The target is a CPCC family cysteine-rich protein from Ruminococcus.

Target sequence: MKVEKIQEYDIVKIKENGVVGTVVDIYSTKERKFYTVEDDARNADGGFDLYTCTEEQIEKVMNMEEMKCPCCGKRTVSEYDICDVCNWENDPVQLANPKLKGGANEMSLQEAIEAFKNGKEVK

Starting nanobody, numbered sequentially like the target: EVQLQASGGGLVQAGGSLRLSCAASGRTSSIGAMAWFRQAPGKEREFVTAINWSDGSTSYTDSVKGRFTISRDNAKNTVYLEMNSLKPEDTAVYYCATAKAKILGDDVPEELMDYWGQGTQVTVSS

Folding the sequences together gives this model.
Amino acid sequence: MKVEKIQEYDIVKIKENGVVGTVVDIYSTKERKFYTVEDDARNADGGFDLYTCTEEQIEKVMNMEEMKCPCCGKRTVSEYDICDVCNWENDPVQLANPKLKGGANEMSLQEAIEAFKNGKEVK
Amino acid sequence: EVQLQASGGGLVQAGGSLRLSCAASGRTSSIGAMAWFRQAPGKEREFVTAINWSDGSTSYTDSVKGRFTISRDNAKNTVYLEMNSLKPEDTAVYYCATAKAKILGDDVPEELMDYWGQGTQVTVSS
């Protein structure tokens, strides 16, 4: 089994504080790599916090290439696919932050799951 | 832009103590972390310590742990470096720097800092 290398635009979790964010830059020295992670949530100023991390401080959010739809569980979807059962777009940021509204979908993942269960529109 | 003014350097005997300060001005709302680096004669500039602005969390290089303490005064946009049990190998020009990103490691390359202050000389005599 091959462990995939962390790359720019991967979604990662910072182990120390639980922040889930996007790798926006990788800086390599001869000895090690440093990763700049942008927090997916807005800070108090309306922007996004940045973190400089080492590889040991972050872990890749797993299995985005093919997975069951996180909203309905009825279809296999890849990253950014729109599920043809429930209409959820598989946004890796909203997957990693189930309460986040306004990504690829207007609803958060939590809201979409509830809407689907109740026979309501997922959007 | 952020401007940084470091002060408090000087000459001190081994075993002694010194307090450095670094005051930030300008567009300080963009600061994620403030850090101290030092450059000894004939050596490359190295990370010493950092404090993250919003939560006050700190990091230290191994050679100063237990002897140096970084702190902040958010009302004055100032960080302080309390240096205790000073050794001759602590002799260096000390630089303060800021970054937009918070620092979570015990080592960060200087190339990831956004703004730099002028250095202040610390000399520890034996």

All structures and effects on binding described here were computed, not measured.

## D107I

The first candidate carried D107I in the nanobody's CDR3 loop, where the aspartate only grazed the target's R32 and F34. The mutation was expected to reduce affinity, and the complex could no longer be placed reliably. Losing a negative charge near R32 may have been the cost. The starting design remained the baseline.

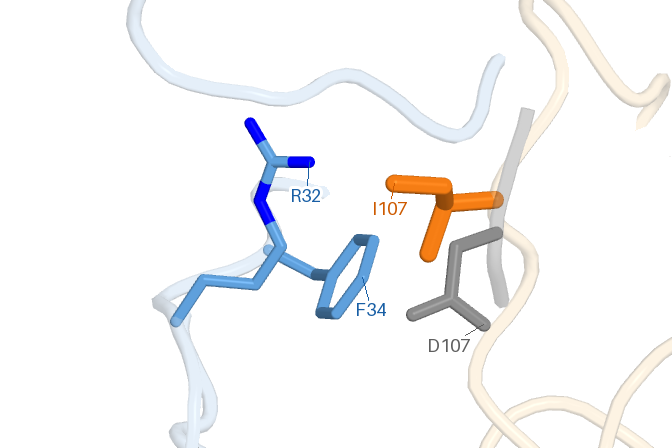
D107I is shown near the target's R32 and F34, with the old side chain gray, the new one orange and target residues blue. The close-ups each come from a single predicted structure, whose polar contacts are dashed; a bond that most other predictions lack is treated as absent in the text.

## D107G and L112P

Next, D107G was paired with L112P, replacing a CDR3 leucine that lay against the target's Y27 and F34. The result was a predicted loss, with no dependable binding pose. Glycine loosens a backbone and proline restricts it, so either could have disturbed the loop.

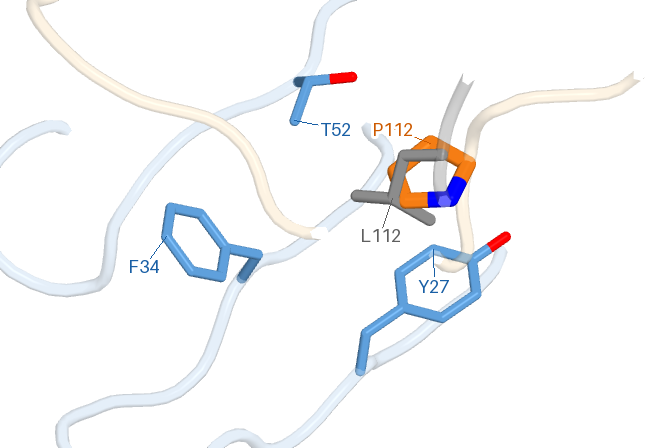
L112P is shown with the target's Y27, F34 and T52.

## P109E and L112P

This candidate combined L112P with P109E, changing two CDR3 residues that rested on the target's Y27 and F34. The modelled interaction got weaker and its geometry became uncertain. Those aromatic rings probably favored the original nonpolar partners, though the two effects could not be separated.

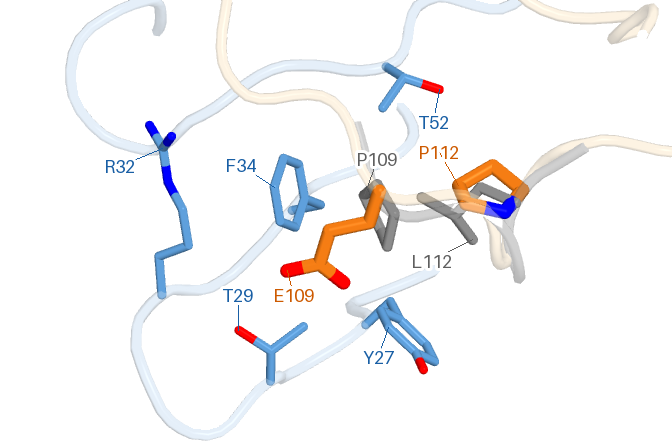
L112P and P109E, laid onto the earlier design's pose, are shown with the target's Y27, T29, R32, F34 and T52.

## P109T

P109T changed only the proline beside the target's Y27 and F34. Predicted affinity fell, again without a trustworthy pose. Proline both stiffens a loop and sits well against aromatic rings, and threonine likely did neither job as well.

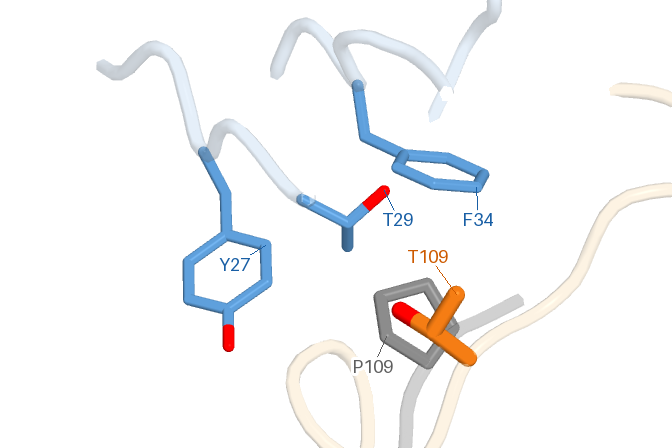
P109T, laid onto the earlier design's pose, is shown with the target's Y27, T29 and F34.

## L112R

L112R put arginine in place of the leucine touching the target's Y27 and F34. It was expected to reduce affinity, and no clear binding arrangement emerged. A long, charged side chain was plausibly a poor match for a spot that accommodated compact, nonpolar leucine.

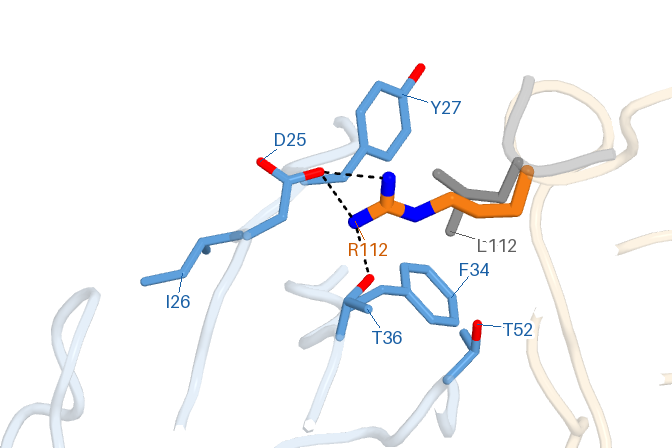
L112R is shown with the target's Y27, F34 and neighboring residues.

## L104A

In CDR3, L104A shortened a leucine that nestled against the target's I14 and Y51, while its backbone hydrogen-bonded to T52 and Q57. The predicted loss was large, and the pose became unreliable. Alanine can make the same backbone bonds, which suggested that the hydrophobic side chain served as an anchor.

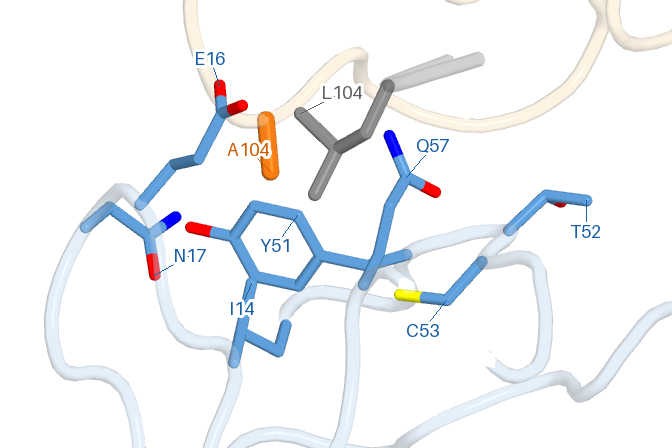
L104A is shown with target residues including I14, Y51, T52 and Q57.

## D106P

D106P altered a CDR3 aspartate that had no consistent contact with the target. The modelled interaction got stronger, and this candidate became the baseline. The proline only brushed the target's R32 and F34, but the binder's L104 now reached E16 and its V108 met T52. Proline may have held the loop in a shape that presented its neighbors better.

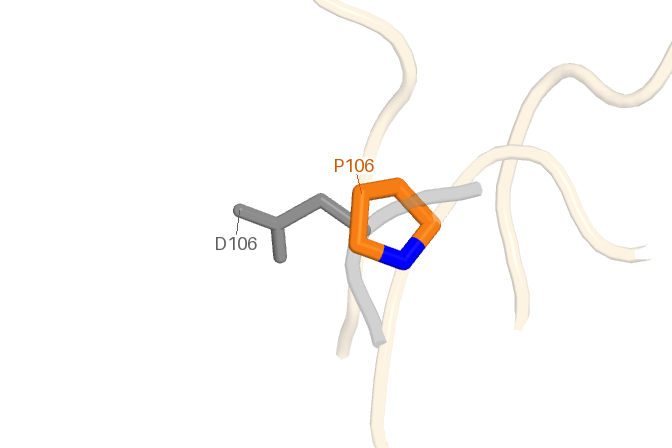
D106P is shown with no target residue close enough to be drawn.

## K102F and G105P

Two CDR3 mutations came together here, K102F and G105P. The lysine had formed a salt bridge with the target's D49, leaned on Y51 and made backbone hydrogen bonds with L50 and T52. The glycine had scarcely touched T52 and Q57.

The pair gave a large predicted gain, and both joined the baseline. F102 kept the backbone bonds and lay against the target's D49 and Y51, while P105 settled onto F34, T52, C53 and T54. The binder's V108 lost its contact with T52. Broader packing and a stiffer loop probably outweighed the lost salt bridge, but neither mutation could be credited alone.

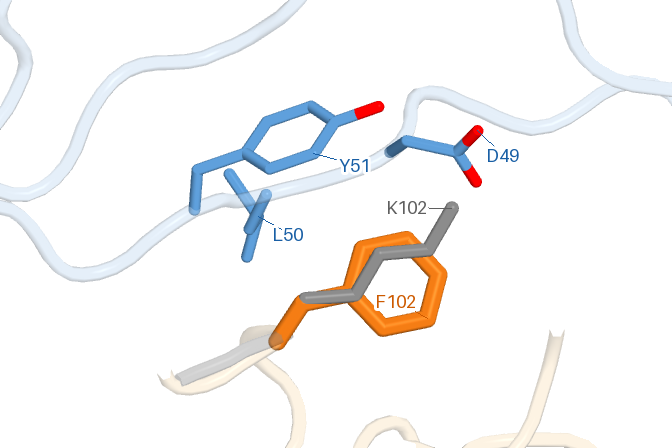
K102F is shown with the target's D49, L50 and Y51.

## P105N and V108P

P105N replaced the proline seated on the target's F34, T52, C53 and T54, and V108P replaced a CDR3 valine touching F34. Together they were expected to reduce affinity sharply. N105 retained only F34 and T54, and P108 made no lasting contact. The binder's L112 reached T52, but its D107 lost a salt bridge that it made with the target's R32 in the baseline. Moving the proline along the loop seemed to spoil the fit.

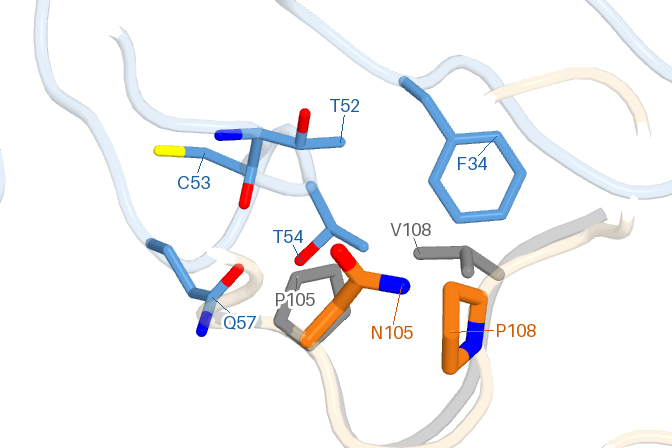
P105N and V108P are shown with the target's F34, T52, C53, T54 and Q57.

## G32A

Over in the binder's CDR1, G32A changed a glycine with no regular target contact. It was expected to enhance affinity and was carried into the baseline. The alanine made no steady contact either, and the binder's P109 stopped touching the target's T29. The contacts did not explain the gain, although alanine may have steadied CDR1.

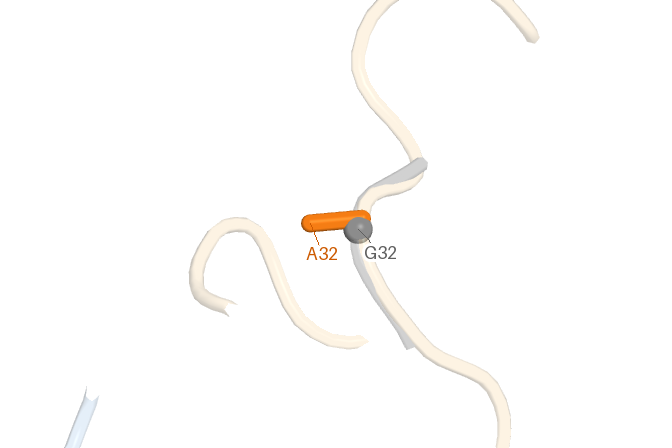
The binder's G32A is shown with no target residue near enough to be drawn.

## L112F

L112F offered an aromatic ring where leucine met the target's Y27 and F34. The modelled interaction weakened. Phenylalanine kept those contacts and added T52, so touching more of the target was not enough. Leucine's size and shape presumably suited the space better.

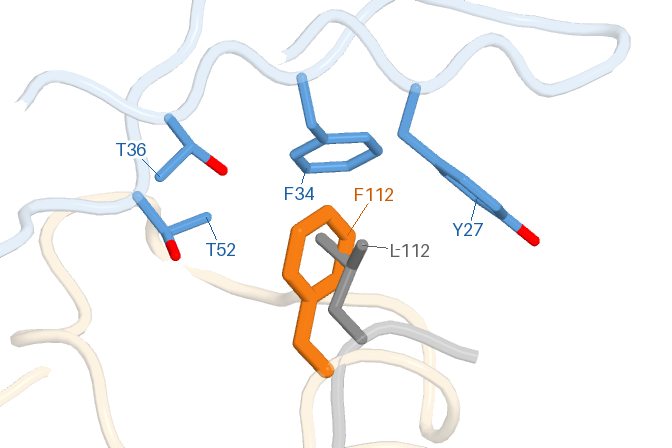
L112F is shown with the target's Y27, F34, T36 and T52.

## L104R

L104R replaced the leucine lying against the target's I14, E16 and Y51. A large predicted loss followed. Arginine preserved the backbone hydrogen bonds, touched Y51 and T52 and formed a salt bridge with E16, but it lost I14. The binder's P109 also regained the target's T29. As with alanine, the likely problem was missing hydrophobic packing, for which a new charge pair did not compensate.

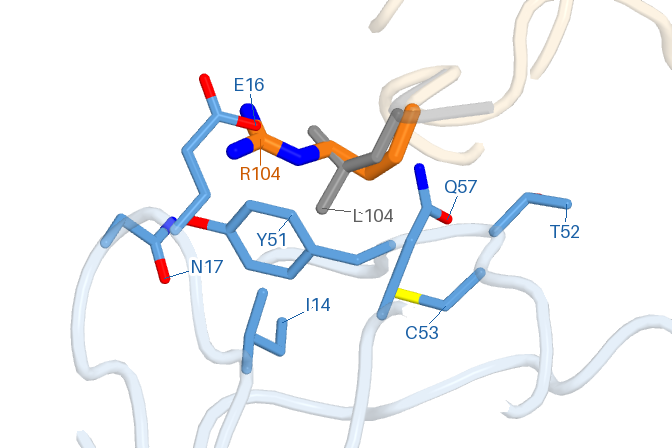
L104R is shown with target residues including I14, E16, Y51 and T52.

## E111V

E111V swapped a CDR3 glutamate resting on the target's Y27 for valine. Predicted affinity was essentially unchanged, and the baseline kept its glutamate. Valine still touched Y27, suggesting that this contact did not need a charge. The salt bridge from the binder's D107 to the target's R32 disappeared without an evident net penalty.

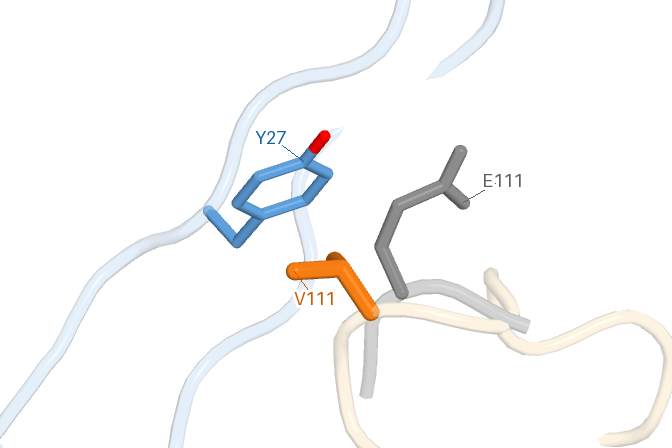
E111V is shown with the target's Y27.

## I103T and D107S

This candidate joined I103T, at a CDR3 isoleucine just skimming the target's T52, with D107S, at the aspartate paired with R32. The modelled interaction became much weaker, and the binding pose was left in doubt. Serine gave up the charge and threonine made position 103 more polar, and either might have contributed.

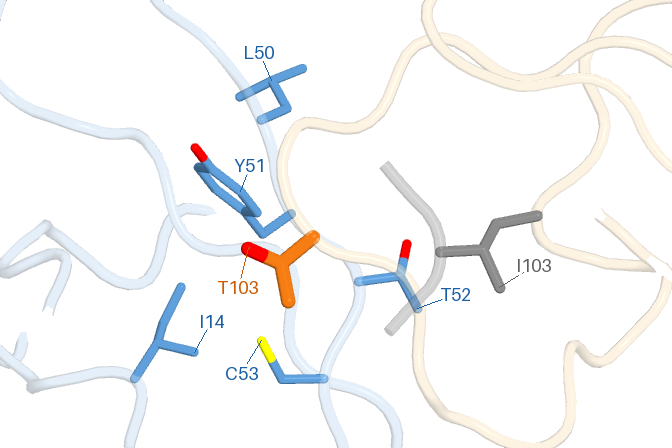
I103T, laid onto the earlier design's pose, is shown with the target's I14, L50, Y51, T52 and C53.

## I103S

I103S then changed that isoleucine alone, with its faint contact to the target's T52. Affinity was predicted to drop steeply. Serine still grazed T52, but the binder's L104 lost its contact with E16 and its hydrogen bond to Q57, and P105 came away from C53. The isoleucine probably supported the loop's shape, positioning the residues that did touch the target.

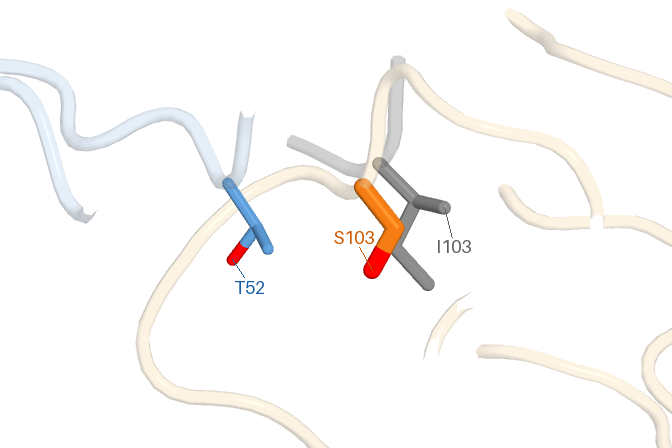
I103S is shown with the target's T52.

## F102I and I103V

F102I replaced the ring lying on the target's D49 and Y51, while I103V trimmed the isoleucine near T52. The outcome was a predicted loss. I102 kept the backbone bonds and Y51 but lost D49, V103 had no stable contact, and the binder's V108 left F34. Both side chains stayed hydrophobic, so reduced bulk at either position may have mattered.

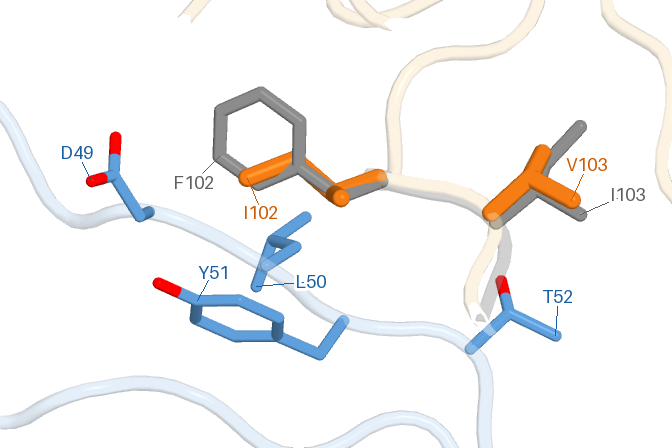
F102I and I103V are shown with the target's D49, L50, Y51 and T52.

## P105K

P105K put lysine in place of the proline contacting the target's F34, T52, C53 and T54. The mutation was expected to reduce affinity greatly. Lysine kept only T54 of those partners and came up against the target's positively charged R32. The binder's D107 lost its salt bridge there, though P109 touched T29. Losing proline's snug fit, as in the asparagine candidate, was the likely cause, perhaps compounded by charge repulsion.

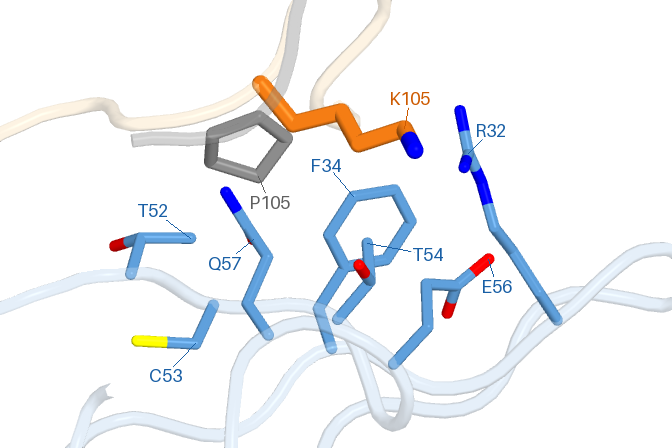
P105K is shown with target residues including R32, F34, T52, C53 and T54.

## A101L and L112I

A101L enlarged a CDR3 alanine tucked against the target's L50 and Y51, and L112I reshaped the leucine on Y27 and F34. The predicted loss was large. L101 touched only L50, and I112 traded both aromatic partners for T52. The binder's L104 also lost E16, and V108 lost F34. Extra bulk at 101, altered branching at 112, or both may have shifted the loop.

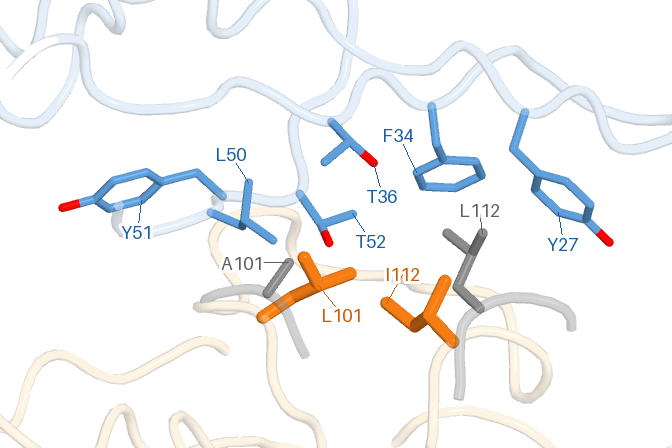
A101L and L112I are shown with the target's Y27, F34, T36, L50, Y51 and T52.

## What the predictions favored

The best design carried G32A, K102F, G105P and D106P. Its interface was modelled with confidence, and its predicted binding was far stronger than that of the starting nanobody.

Final sequence: EVQLQASGGGLVQAGGSLRLSCAASGRTSSIAAMAWFRQAPGKEREFVTAINWSDGSTSYTDSVKGRFTISRDNAKNTVYLEMNSLKPEDTAVYYCATAKAFILPPDVPEELMDYWGQGTQVTVSS

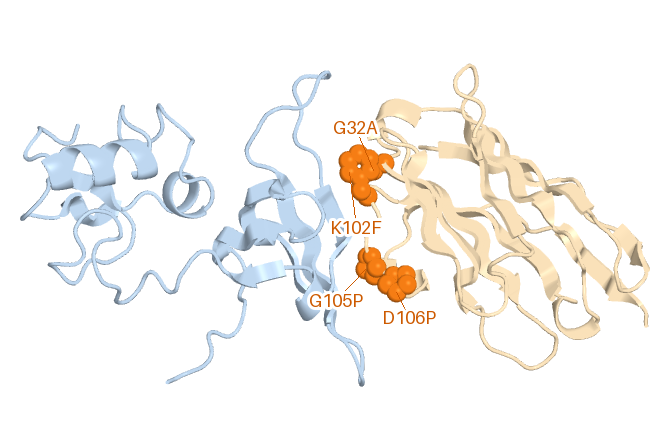
The final complex is shown with the target pale blue, the binder pale orange and the mutated side chains as orange spheres.

CDR3 carried the interface. The predictions favored backbone hydrogen bonds from binder positions 102 and 104 to the target's L50 and T52, flanked by well-fitted nonpolar side chains. That meant leucine at 104 against I14 and Y51, proline at 105 against F34 and T52 through T54, and proline at 109 and leucine at 112 against Y27 and F34. Alanine at 101, phenylalanine at 102 and valine at 108 were also preferred, though they were tested only in paired mutations.

Residues with little direct contact mattered too, probably through loop shape: isoleucine at 103, proline at 106 and alanine at 32 in CDR1. Aspartate at 107 near the target's R32 was worth keeping, although its salt bridge did not appear essential, and position 111 tolerated valine.

The predictions argued against charged side chains at 104, 105 and 112, against shrinking 103 or 104, and against enlarging 112. On this target, they favored a close nonpolar fit over a new salt bridge or an extra contact.